Student: The site on this bacterial plasmid stabilization protein features a histidine, which the starting antibody Fv surrounds with both its heavy and light chains.
The target: MKKVIFLPQAEQEMNQAAIFYDKHRQGLGREFLSMIKKGTDAISINPISYPIQRNGIRRILVGRFPYGIMYCDEEEQIVVIAVMHLHRAPDYWIHRVSEQASEYR
The starting Fv: VH: EVQLVESGGGLVKPGGSLKLSCTASGFTFRKYNMSWVRQTPEKRLEWVAFISAKGDLTYYPDTVKGRFTISRDNAENTLYLQMSSLKSEDTAIYYCARLRKSVFDYWGLGTTLTVSS VL: DIQMTQSPSSLSASLGGRVTITCKASQDIGKFVAWYQHKPGKGPRLLIHYADKLHPGIPSRFSGSGSGRDYSFSISNLEPEDVATYYCLQYFGPLSFGAGTKLELK

Predicted starting complex, target first:
């Protein structure tokens, strides 16, 4: 079971989305964060179960919300690159990709 | 000491092609994502190409997509920019830049491309 | 995409003085802002990242601040070597720069 870390930009996206949903309906942001937690737990257990979008960058969908978790499965850790609204450009996060990409992925 | 040295700039007619090179030293080149950034005559800075450390991921903004190709040779510590279908608005100083944690932490001195009839 | 509106486009200040340059983002960018110094014939130089973190080797008279959409960059105790053009960069989304600010000494 690999540890999951968030890039600062991905954490910001997650927090912004949670704030947005709380403004829409009280408690909805907490529900969103609960679904993020479920996604990261699933990735931690089996990081290769979810589809590759581009060259080793994978996506798991966030249940009931129009978001995906974009991540890279590295040798020592799993790195969440983006918490992405699915209607955004599919590779707006490309500049965030780790400089030390694992050759085992 | 990190050094990035660009070369290959010059004068080209519209519709022409040119390949820029950037030689890197003072760091382990293969471990870093790299980019080309240009400065226009109006002094605006524009991100024009990205390549991952292994060379397996690239990105281009719409202004150059389909005309520019970034590549790298990690054995020769060299970054390239192949430019084709050049337009007058591609006139700029082109910088090779190293990325670290999503920011450009080192830049070269630049090489000048002029596209003019 | 994210636009950075930088102002002023130019400014003039006295030796030993203080200047402030601003960048406003088209959306909340979470402090993912860097500031660069650019002199003719040289490559840009990274001064500040993450809105307010001084890059190693940069003098402490350079500073940055801001959050959300609004960011500022300041130089105190201006020196002749500070004559340059300054740019903000956002790196929350696809990389984009402010239009630049040309600093001159009186």
């Amino acid at each position: 079971m690999k540890k999951v870390i968030f890039l600062p930009q991905a954490e910001q996206e997650m927090n912004q989305a949670a704030i947005f949903y709380d403004k829409h309906r009280q408690g909805l942001g907490r529900e969103f964060l609960s679904m993020i937690k479920k996604g990261t737990d699933a990735i931690s257990i089996n990081p290769i179960s979810y589809p590759i979008q581009r060259n080793g960058i994978r996506r798991i969908l966030v249940g009931r919300f129009p978001y995906g978790i974009m991540y890279c499965d590295e040798e020592e850790q799993i790195v969440v690159i983006a918490v992405m609204h699915l209607h955004r450009a599919p590779d707006y996060w490309i500049h965030r990709v780790s400089e030390q990409a694992s050759e085992y992925r | 000491e990190v050094q990035l040295v660009e070369s290959g700039g010059g004068l080209v007619k519209p519709g022409g092609s040119l390949k820029l090179s950037c030689t890197a030293s003072g760091f382990t080149f293969r471990k870093y994502n790299m980019s080309w950034v240009r400065q226009t005559p109006e002094k605006r800075l524009e991100w024009v190409a990205f390549i991952s450390a292994k060379g397996d991921l690239t990105y281009y903004p719409d202004t150059v997509k389909g005309r520019f190709t970034i590549s790298r040779d990690n054995a020769e510590n060299t970054l390239y920019l192949q430019m084709s279908s050049l337009k007058s608005e591609d006139t700029a100083i082109y910088y090779c830049a190293r990325l670290r944690k999503s920011v450009f932490d080192y830049w070269g001195l630049g090489t000048t491309l002029t596209v003019s009839s | 995409d994210i636009q950075m509106t930088q102002s002023p486009s130019s400014l003039s200040a006295s030796l030993g003085g203080r200047v402030t340059i601003t960048c406003k983002a088209s959306q909340d960018i979470g402090k993912f802002v860097a500031w660069y110094q650019h002199k003719p014939g040289k490559g840009p130089r990274l001064l500040i990242h993450y809105a307010d973190k001084l890059h190693p080797g940069i003098p402490s008279r350079f500073s940055g601040s801001g959050s959300g959409r609004d960011y500022s960059f300041s130089i105190s105790n201006l020196e002749p070597e500070d004559v340059a053009t300054y740019y903000c960069l956002q790196y929350f989304g696809p990389l984009s720069f402010g239009a630049g600010t040309k600093l001159e000494l009186k």

Tutor: Every structure and binding effect here is a computed estimate, not a measurement. Numbering is sequential along each chain. That histidine is His95; residues without a heavy or light label are the target's.

Student: Heavy Lys101 in CDR-H3 hydrogen-bonds to Glu99 through its backbone, and light Leu95 in CDR-L3 rests against His95. Tighter or looser binding after heavy p.Lys101Tyr + light p.Leu95Arg?

Tutor: Far looser, by prediction, with no reliable pose. A long, charged arginine may crowd the histidine, but either substitution could be responsible.

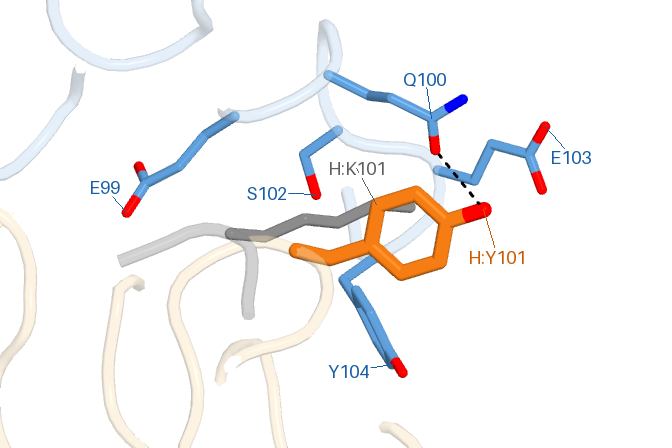
Heavy p.Lys101Tyr near target Glu99, with the old side chain gray, the new one orange and target residues blue. Throughout, dashed lines are the polar contacts of just the one model drawn; only those that persist from model to model count as bonds in the text.

Student: Heavy Tyr59 in CDR-H2 touches Asp91 and Ile94. Light Phe92 covers Gln9, Gln12 and Glu13, its backbone bonding to Arg96. How does heavy p.Tyr59His + light p.Phe92Ala stack up against the parent?

Tutor: Behind it in predicted binding. The histidine reaches only Ile94, the alanine keeps just the backbone bond, and the pose shifts, breaking hydrogen bonds to His95. Both smaller side chains probably leave gaps.

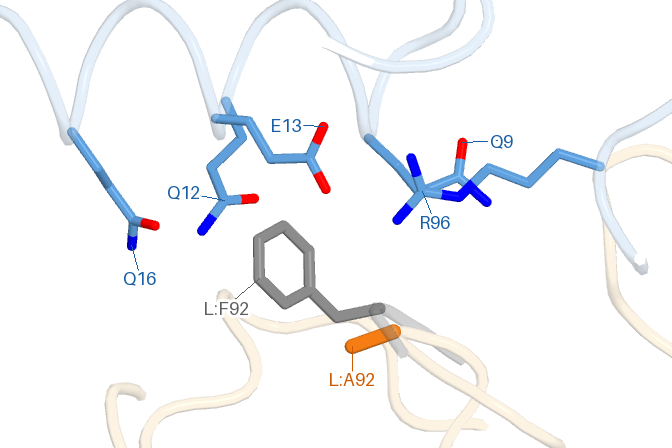
Light p.Phe92Ala with target Gln9, Gln12, Glu13 and Arg96.

Student: Heavy Leu57 lies against Arg54, Asn55, Ile94 and Val97. Would heavy p.Leu57Ile improve our hit?

Tutor: No, it is a predicted setback. Isoleucine trades Arg54 for the target's Ile57, and heavy Phe50 loses Ile94. Branching nearer the backbone seems to disturb this hydrophobic cluster.

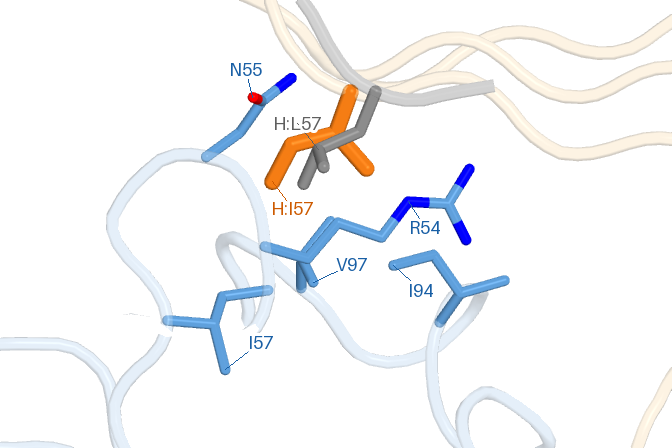
Heavy p.Leu57Ile among target Arg54, Asn55, Ile57, Ile94 and Val97.

Student: Light Tyr91 makes a backbone hydrogen bond to His95. Would light p.Tyr91Asn bind any differently?

Tutor: Yes, more strongly in the model, so it becomes the parent. The backbone bond survives, and heavy Arg100 gains a salt bridge to Glu103. Removing the ring may let neighbouring loops settle.

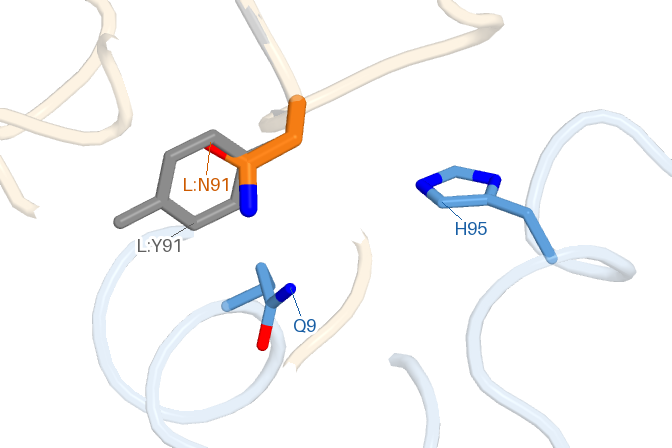
Light p.Tyr91Asn beside target Gln9 and His95.

Student: Light Phe32 in CDR-L1 lies over Pro8, Gln9 and Gln12. Does light p.Phe32Asn reduce affinity?

Tutor: No, predicted affinity stays about the same, and the parent stands. Asparagine touches only Gln9 and the salt bridge goes, but light Asp28 bonds to Gln12 and light Tyr50 meets Pro8. These changes may cancel.

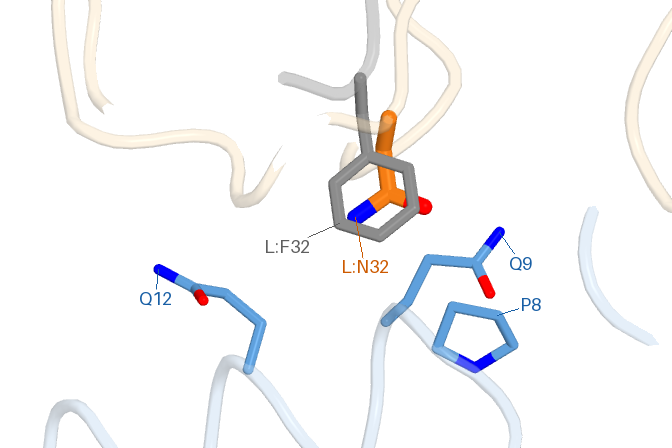
Light p.Phe32Asn facing target Pro8, Gln9 and Gln12.

Student: Neither heavy Arg30 in CDR-H1 nor light His55 in CDR-L2 steadily touches the target. How does heavy p.Arg30Lys + light p.His55Gln affect the favourability of binding?

Tutor: It is essentially unaffected in the prediction, presumably because the new residues also make no lasting contact. Neither is kept.

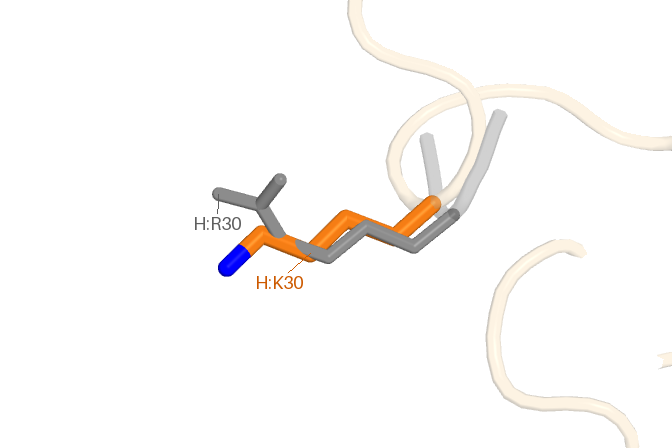
Heavy p.Arg30Lys, with no target residue near enough to draw.

Student: Heavy Asn33 hydrogen-bonds to the backbone of Val97, and light Gly93 uses its own backbone to bond to His95. Tighter or looser after heavy p.Asn33Trp + light p.Gly93Tyr?

Tutor: Much looser, as modelled, and no trustworthy pose emerges. Both put large rings where small residues sit close to the target, so crowding is plausible at either.

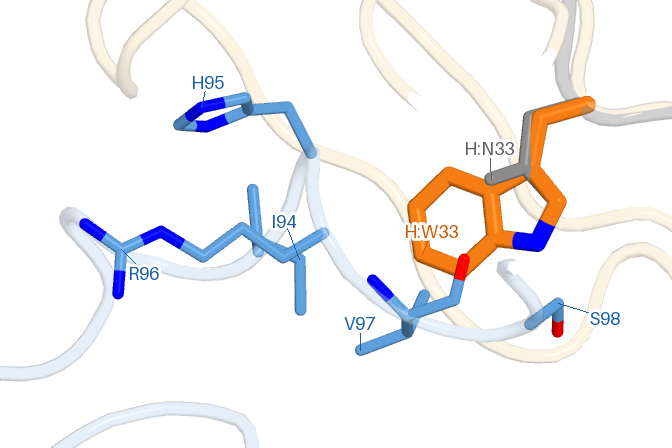
Heavy p.Asn33Trp, laid onto the parent's pose, with target Ile94, His95, Arg96 and Val97.

Student: Light Phe92 still spans Gln9, Gln12 and Glu13. How does light p.Phe92Leu compare with the parent?

Tutor: It falls behind in computed binding. Leucine keeps the backbone bond to Arg96 but packs only against Gln9. In this parent, it apparently covers too little of the helix.

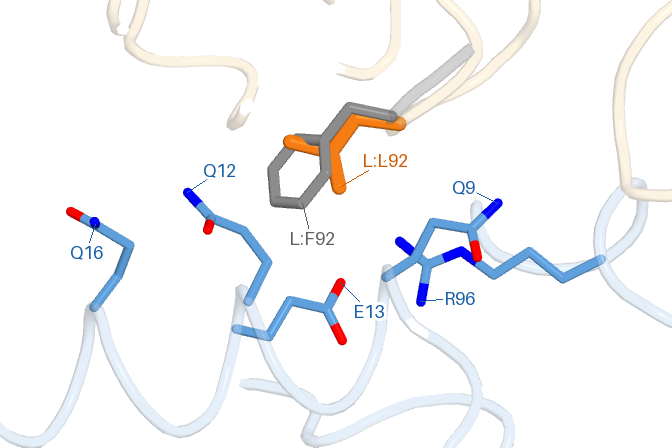
Light p.Phe92Leu with target Gln9, Gln12, Glu13 and Arg96.

Student: Heavy Ser52 just grazes Val97. Would heavy p.Ser52Asn be an improvement?

Tutor: No, the model makes it a lateral change, and the parent stays. Asparagine also only grazes Val97, so it probably adds little.

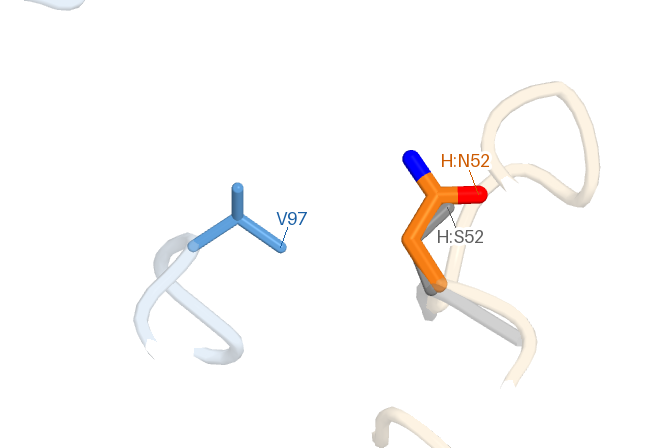
Heavy p.Ser52Asn near target Val97.

Student: With heavy Ser52 skimming Val97 and light Phe32 over Pro8, Gln9 and Gln12, would heavy p.Ser52Asn + light p.Phe32Asn bind any differently?

Tutor: Yes, more strongly by prediction, and both are carried forward. The contacts largely repeat those of the single mutants, including the lost salt bridge, but heavy Asp56 gains a hydrogen bond to Asn55. That may help, though it doesn't fully explain why individually neutral substitutions succeed together.

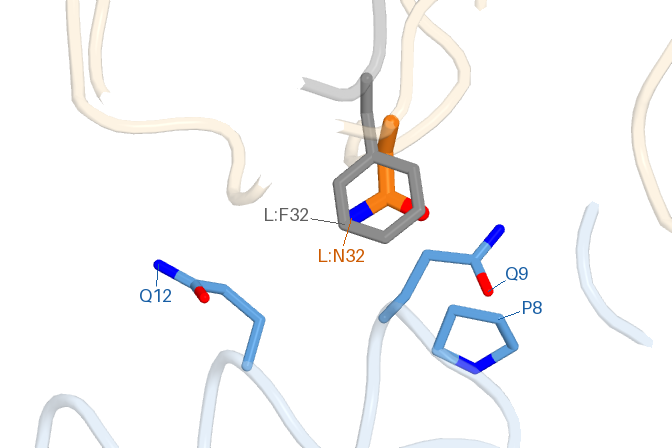
Light p.Phe32Asn beside target Pro8, Gln9 and Gln12.

Student: Heavy Asn52 now brushes Val97, while heavy Tyr59 meets Asp91 and Ile94. Does heavy p.Asn52Pro + heavy p.Tyr59Ile reduce affinity?

Tutor: Yes, predicted affinity drops. Proline touches Asn55, isoleucine misses Asp91, and heavy Trp47 and heavy Phe50 lose His95 and Val97 respectively. Proline may distort CDR-H2, or the tyrosine's reach may be missed.

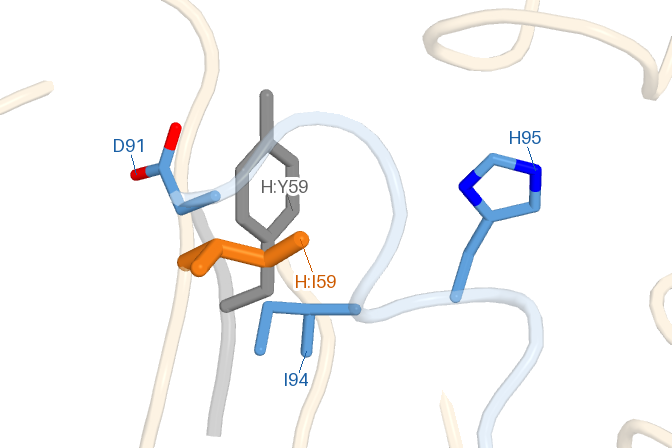
Heavy p.Tyr59Ile with target Asp91, Ile94 and His95.

Student: Heavy Ser102 hydrogen-bonds to Gln9 and the backbone of His95; light Asn91 bonds to both residues through its backbone. What does heavy p.Ser102Thr + light p.Asn91Ser do to the favourability of binding?

Tutor: It goes down in the model. The light-chain serine keeps its bonds, while threonine holds Gln9 but gives up His95 and leans on Arg96. Its extra methyl may misalign the hydroxyl, though the pairing leaves that uncertain.

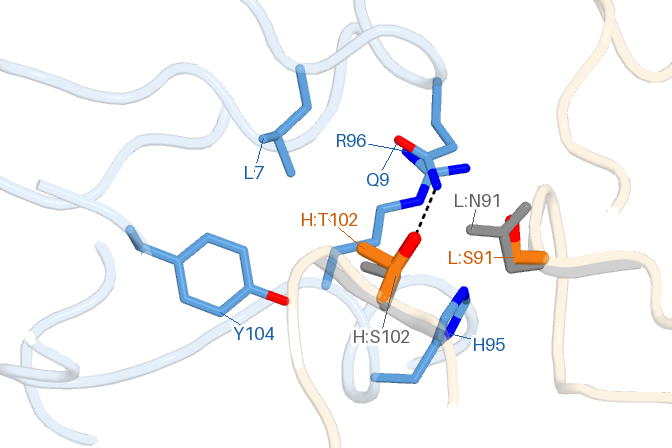
Heavy p.Ser102Thr + light p.Asn91Ser around target Gln9, His95 and Arg96.

Student: Take that same serine bridging Gln9 and His95. Tighter or looser after heavy p.Ser102Pro alone?

Tutor: Far looser, the model predicts. Proline hardly reaches either residue, and heavy Phe50 slips off Val97. Lacking both a hydroxyl and a backbone NH, it cannot donate hydrogen bonds, which this spot seems to need.

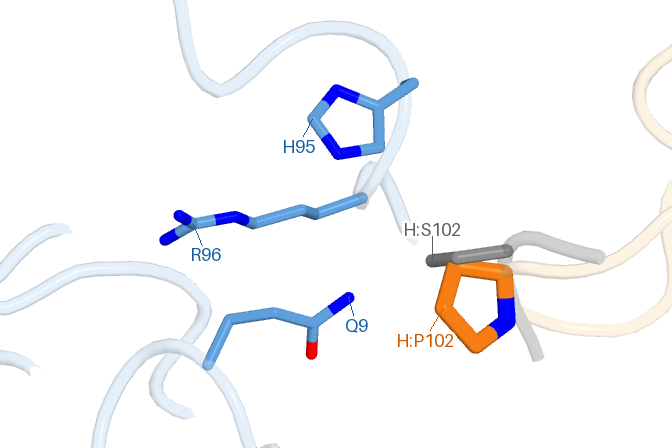
Heavy p.Ser102Pro near target Gln9, His95 and Arg96.

Student: Heavy Asn33 bonds to the Val97 backbone and touches Glu99; light Phe92 covers Gln9, Gln12 and Glu13. Where does heavy p.Asn33Ile + light p.Phe92Ile stand against the parent?

Tutor: Far behind in predicted binding. Heavy Ile33 merely rests on Val97, light Ile92 misses Glu13, and nearby heavy-chain contacts rearrange. Leaving a backbone group without its polar partner is a likely cost, but neither substitution is isolated.

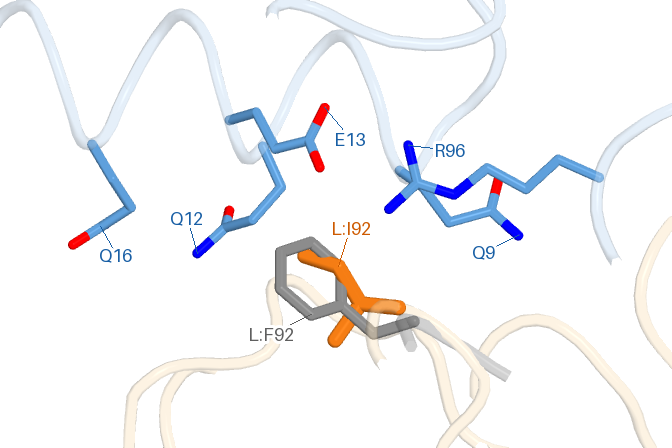
Light p.Phe92Ile with target Gln9, Gln12, Glu13 and Arg96.

Student: Heavy Phe50 nestles against Ile94, His95 and Val97. Would heavy p.Phe50Tyr improve the hit?

Tutor: No, the prediction is a setback. Tyrosine gains a hydrogen bond to the Ile94 backbone but leaves His95 and Val97, and heavy Leu57 also loses Val97. Accommodating the hydroxyl seems to cost more packing than the bond repays.

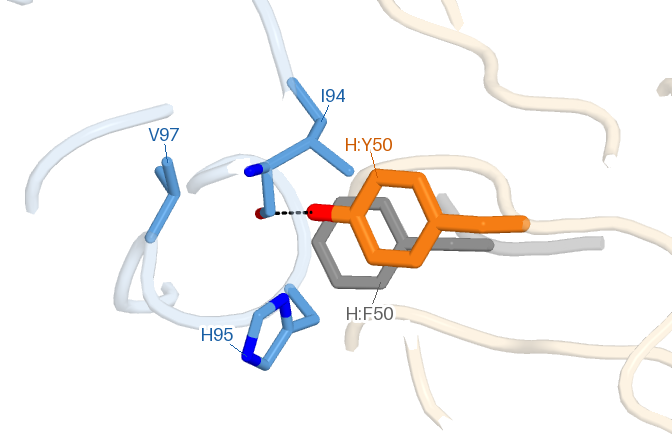
Heavy p.Phe50Tyr against target Ile94, His95 and Val97.

Student: Light Phe92 still touches Gln9, Gln12 and Glu13, but the parent now has heavy Asn52 and light Asn32. Would light p.Phe92Leu bind any differently from it?

Tutor: Yes, more strongly in this prediction, making it the new parent. Leucine now reaches Gln12 as well as Gln9, light Asn32 gains Pro8, and light Asp28 moves its backbone bond from Gln16 to Gln12. Perhaps leucine settles better without the neighbouring ring of light Phe32, which would explain the reversal.

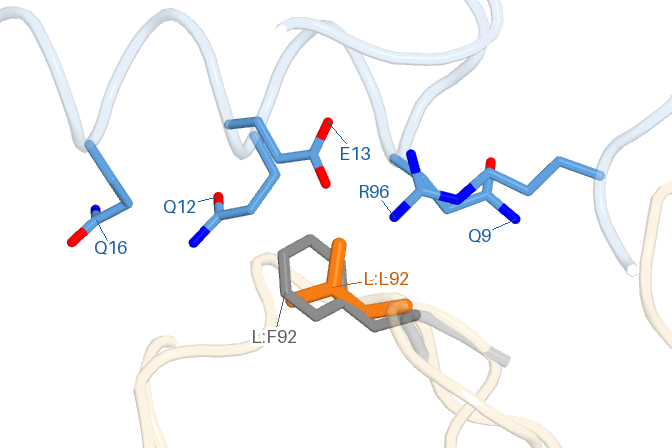
Light p.Phe92Leu beside target Gln9, Gln12, Gln16 and Arg96.

Student: Light Tyr50 in CDR-L2 leans on Pro8. Does light p.Tyr50Lys reduce affinity?

Tutor: Yes, the model expects it to. Lysine scarcely meets Pro8; a flexible, charged chain is probably a poor substitute for an aromatic face against proline.

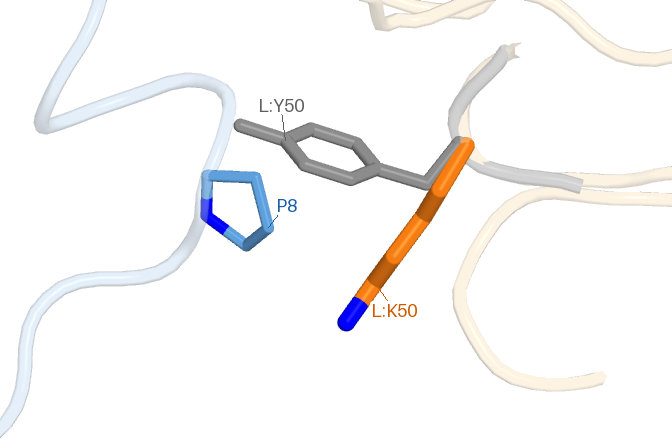
Light p.Tyr50Lys near target Pro8.

Student: Light Asn32 touches Pro8 and Gln9, and light Pro94 sits against Tyr92. How does light p.Asn32Leu + light p.Pro94Ala affect the favourability of binding?

Tutor: It goes up in the prediction, and both are kept. Leucine covers Pro8, Gln9 and Gln12, while alanine only skims Tyr92 and His95. Heavy Ser102 gains another bond to His95, though light Asn91 loses its own and light Tyr50 leaves Pro8. Fuller packing or a more flexible CDR-L3 could be responsible.

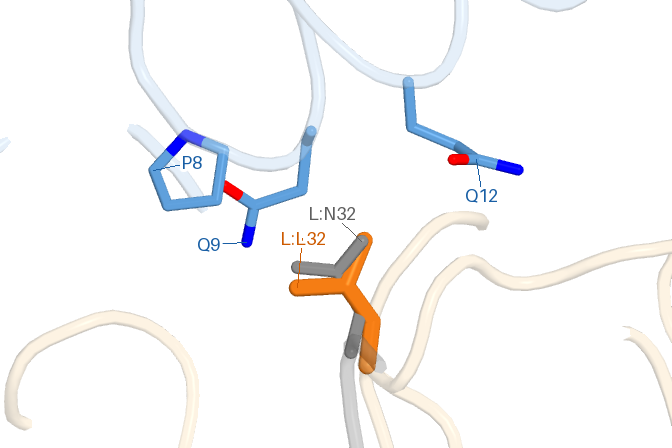
Light p.Asn32Leu over target Pro8, Gln9 and Gln12.

Student: Which design is best overall?

Tutor: That last mutant, with a confidently modelled interface and far better predicted binding than the start. It carries heavy p.Ser52Asn + light p.Phe32Leu + light p.Tyr91Asn + light p.Phe92Leu + light p.Pro94Ala.
Its sequence: VH: EVQLVESGGGLVKPGGSLKLSCTASGFTFRKYNMSWVRQTPEKRLEWVAFINAKGDLTYYPDTVKGRFTISRDNAENTLYLQMSSLKSEDTAIYYCARLRKSVFDYWGLGTTLTVSS VL: DIQMTQSPSSLSASLGGRVTITCKASQDIGKLVAWYQHKPGKGPRLLIHYADKLHPGIPSRFSGSGSGRDYSFSISNLEPEDVATYYCLQNLGALSFGAGTKLELK

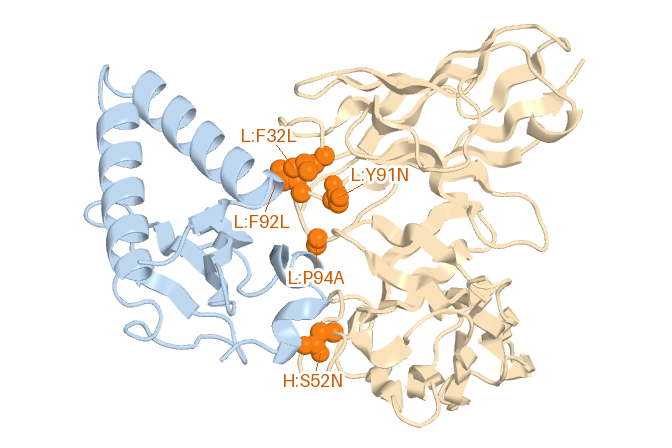
The final complex, target pale blue and binder pale orange, with side chains that differ from the start as orange spheres.

Student: So what does this target want from a binder?

Tutor: The predictions favor small polar residues beside the stretch from His95 to Val97: heavy Ser102 bonding to His95 and Gln9, and heavy Asn33 to the Val97 backbone. Light Gly93 bonds to His95 too, with heavy Trp47 and light Leu95 packed around that histidine. Ile94 and its surroundings suit heavy Phe50, heavy Leu57 and heavy Tyr59, where even close relatives fare worse, alone or paired.

Along the helix from Pro8 to Gln12, they favor leucines at light 32 and 92, with asparagine rather than tyrosine at light 91. The choice at light 92 depends on the rest of the binder.

They disfavor proline at heavy 102, an added hydroxyl at heavy 50 and lysine at light 50. Less certainly, since the evidence comes from paired substitutions, they argue against bulky or charged replacements close to His95 and against losing the polar side chain at heavy 33.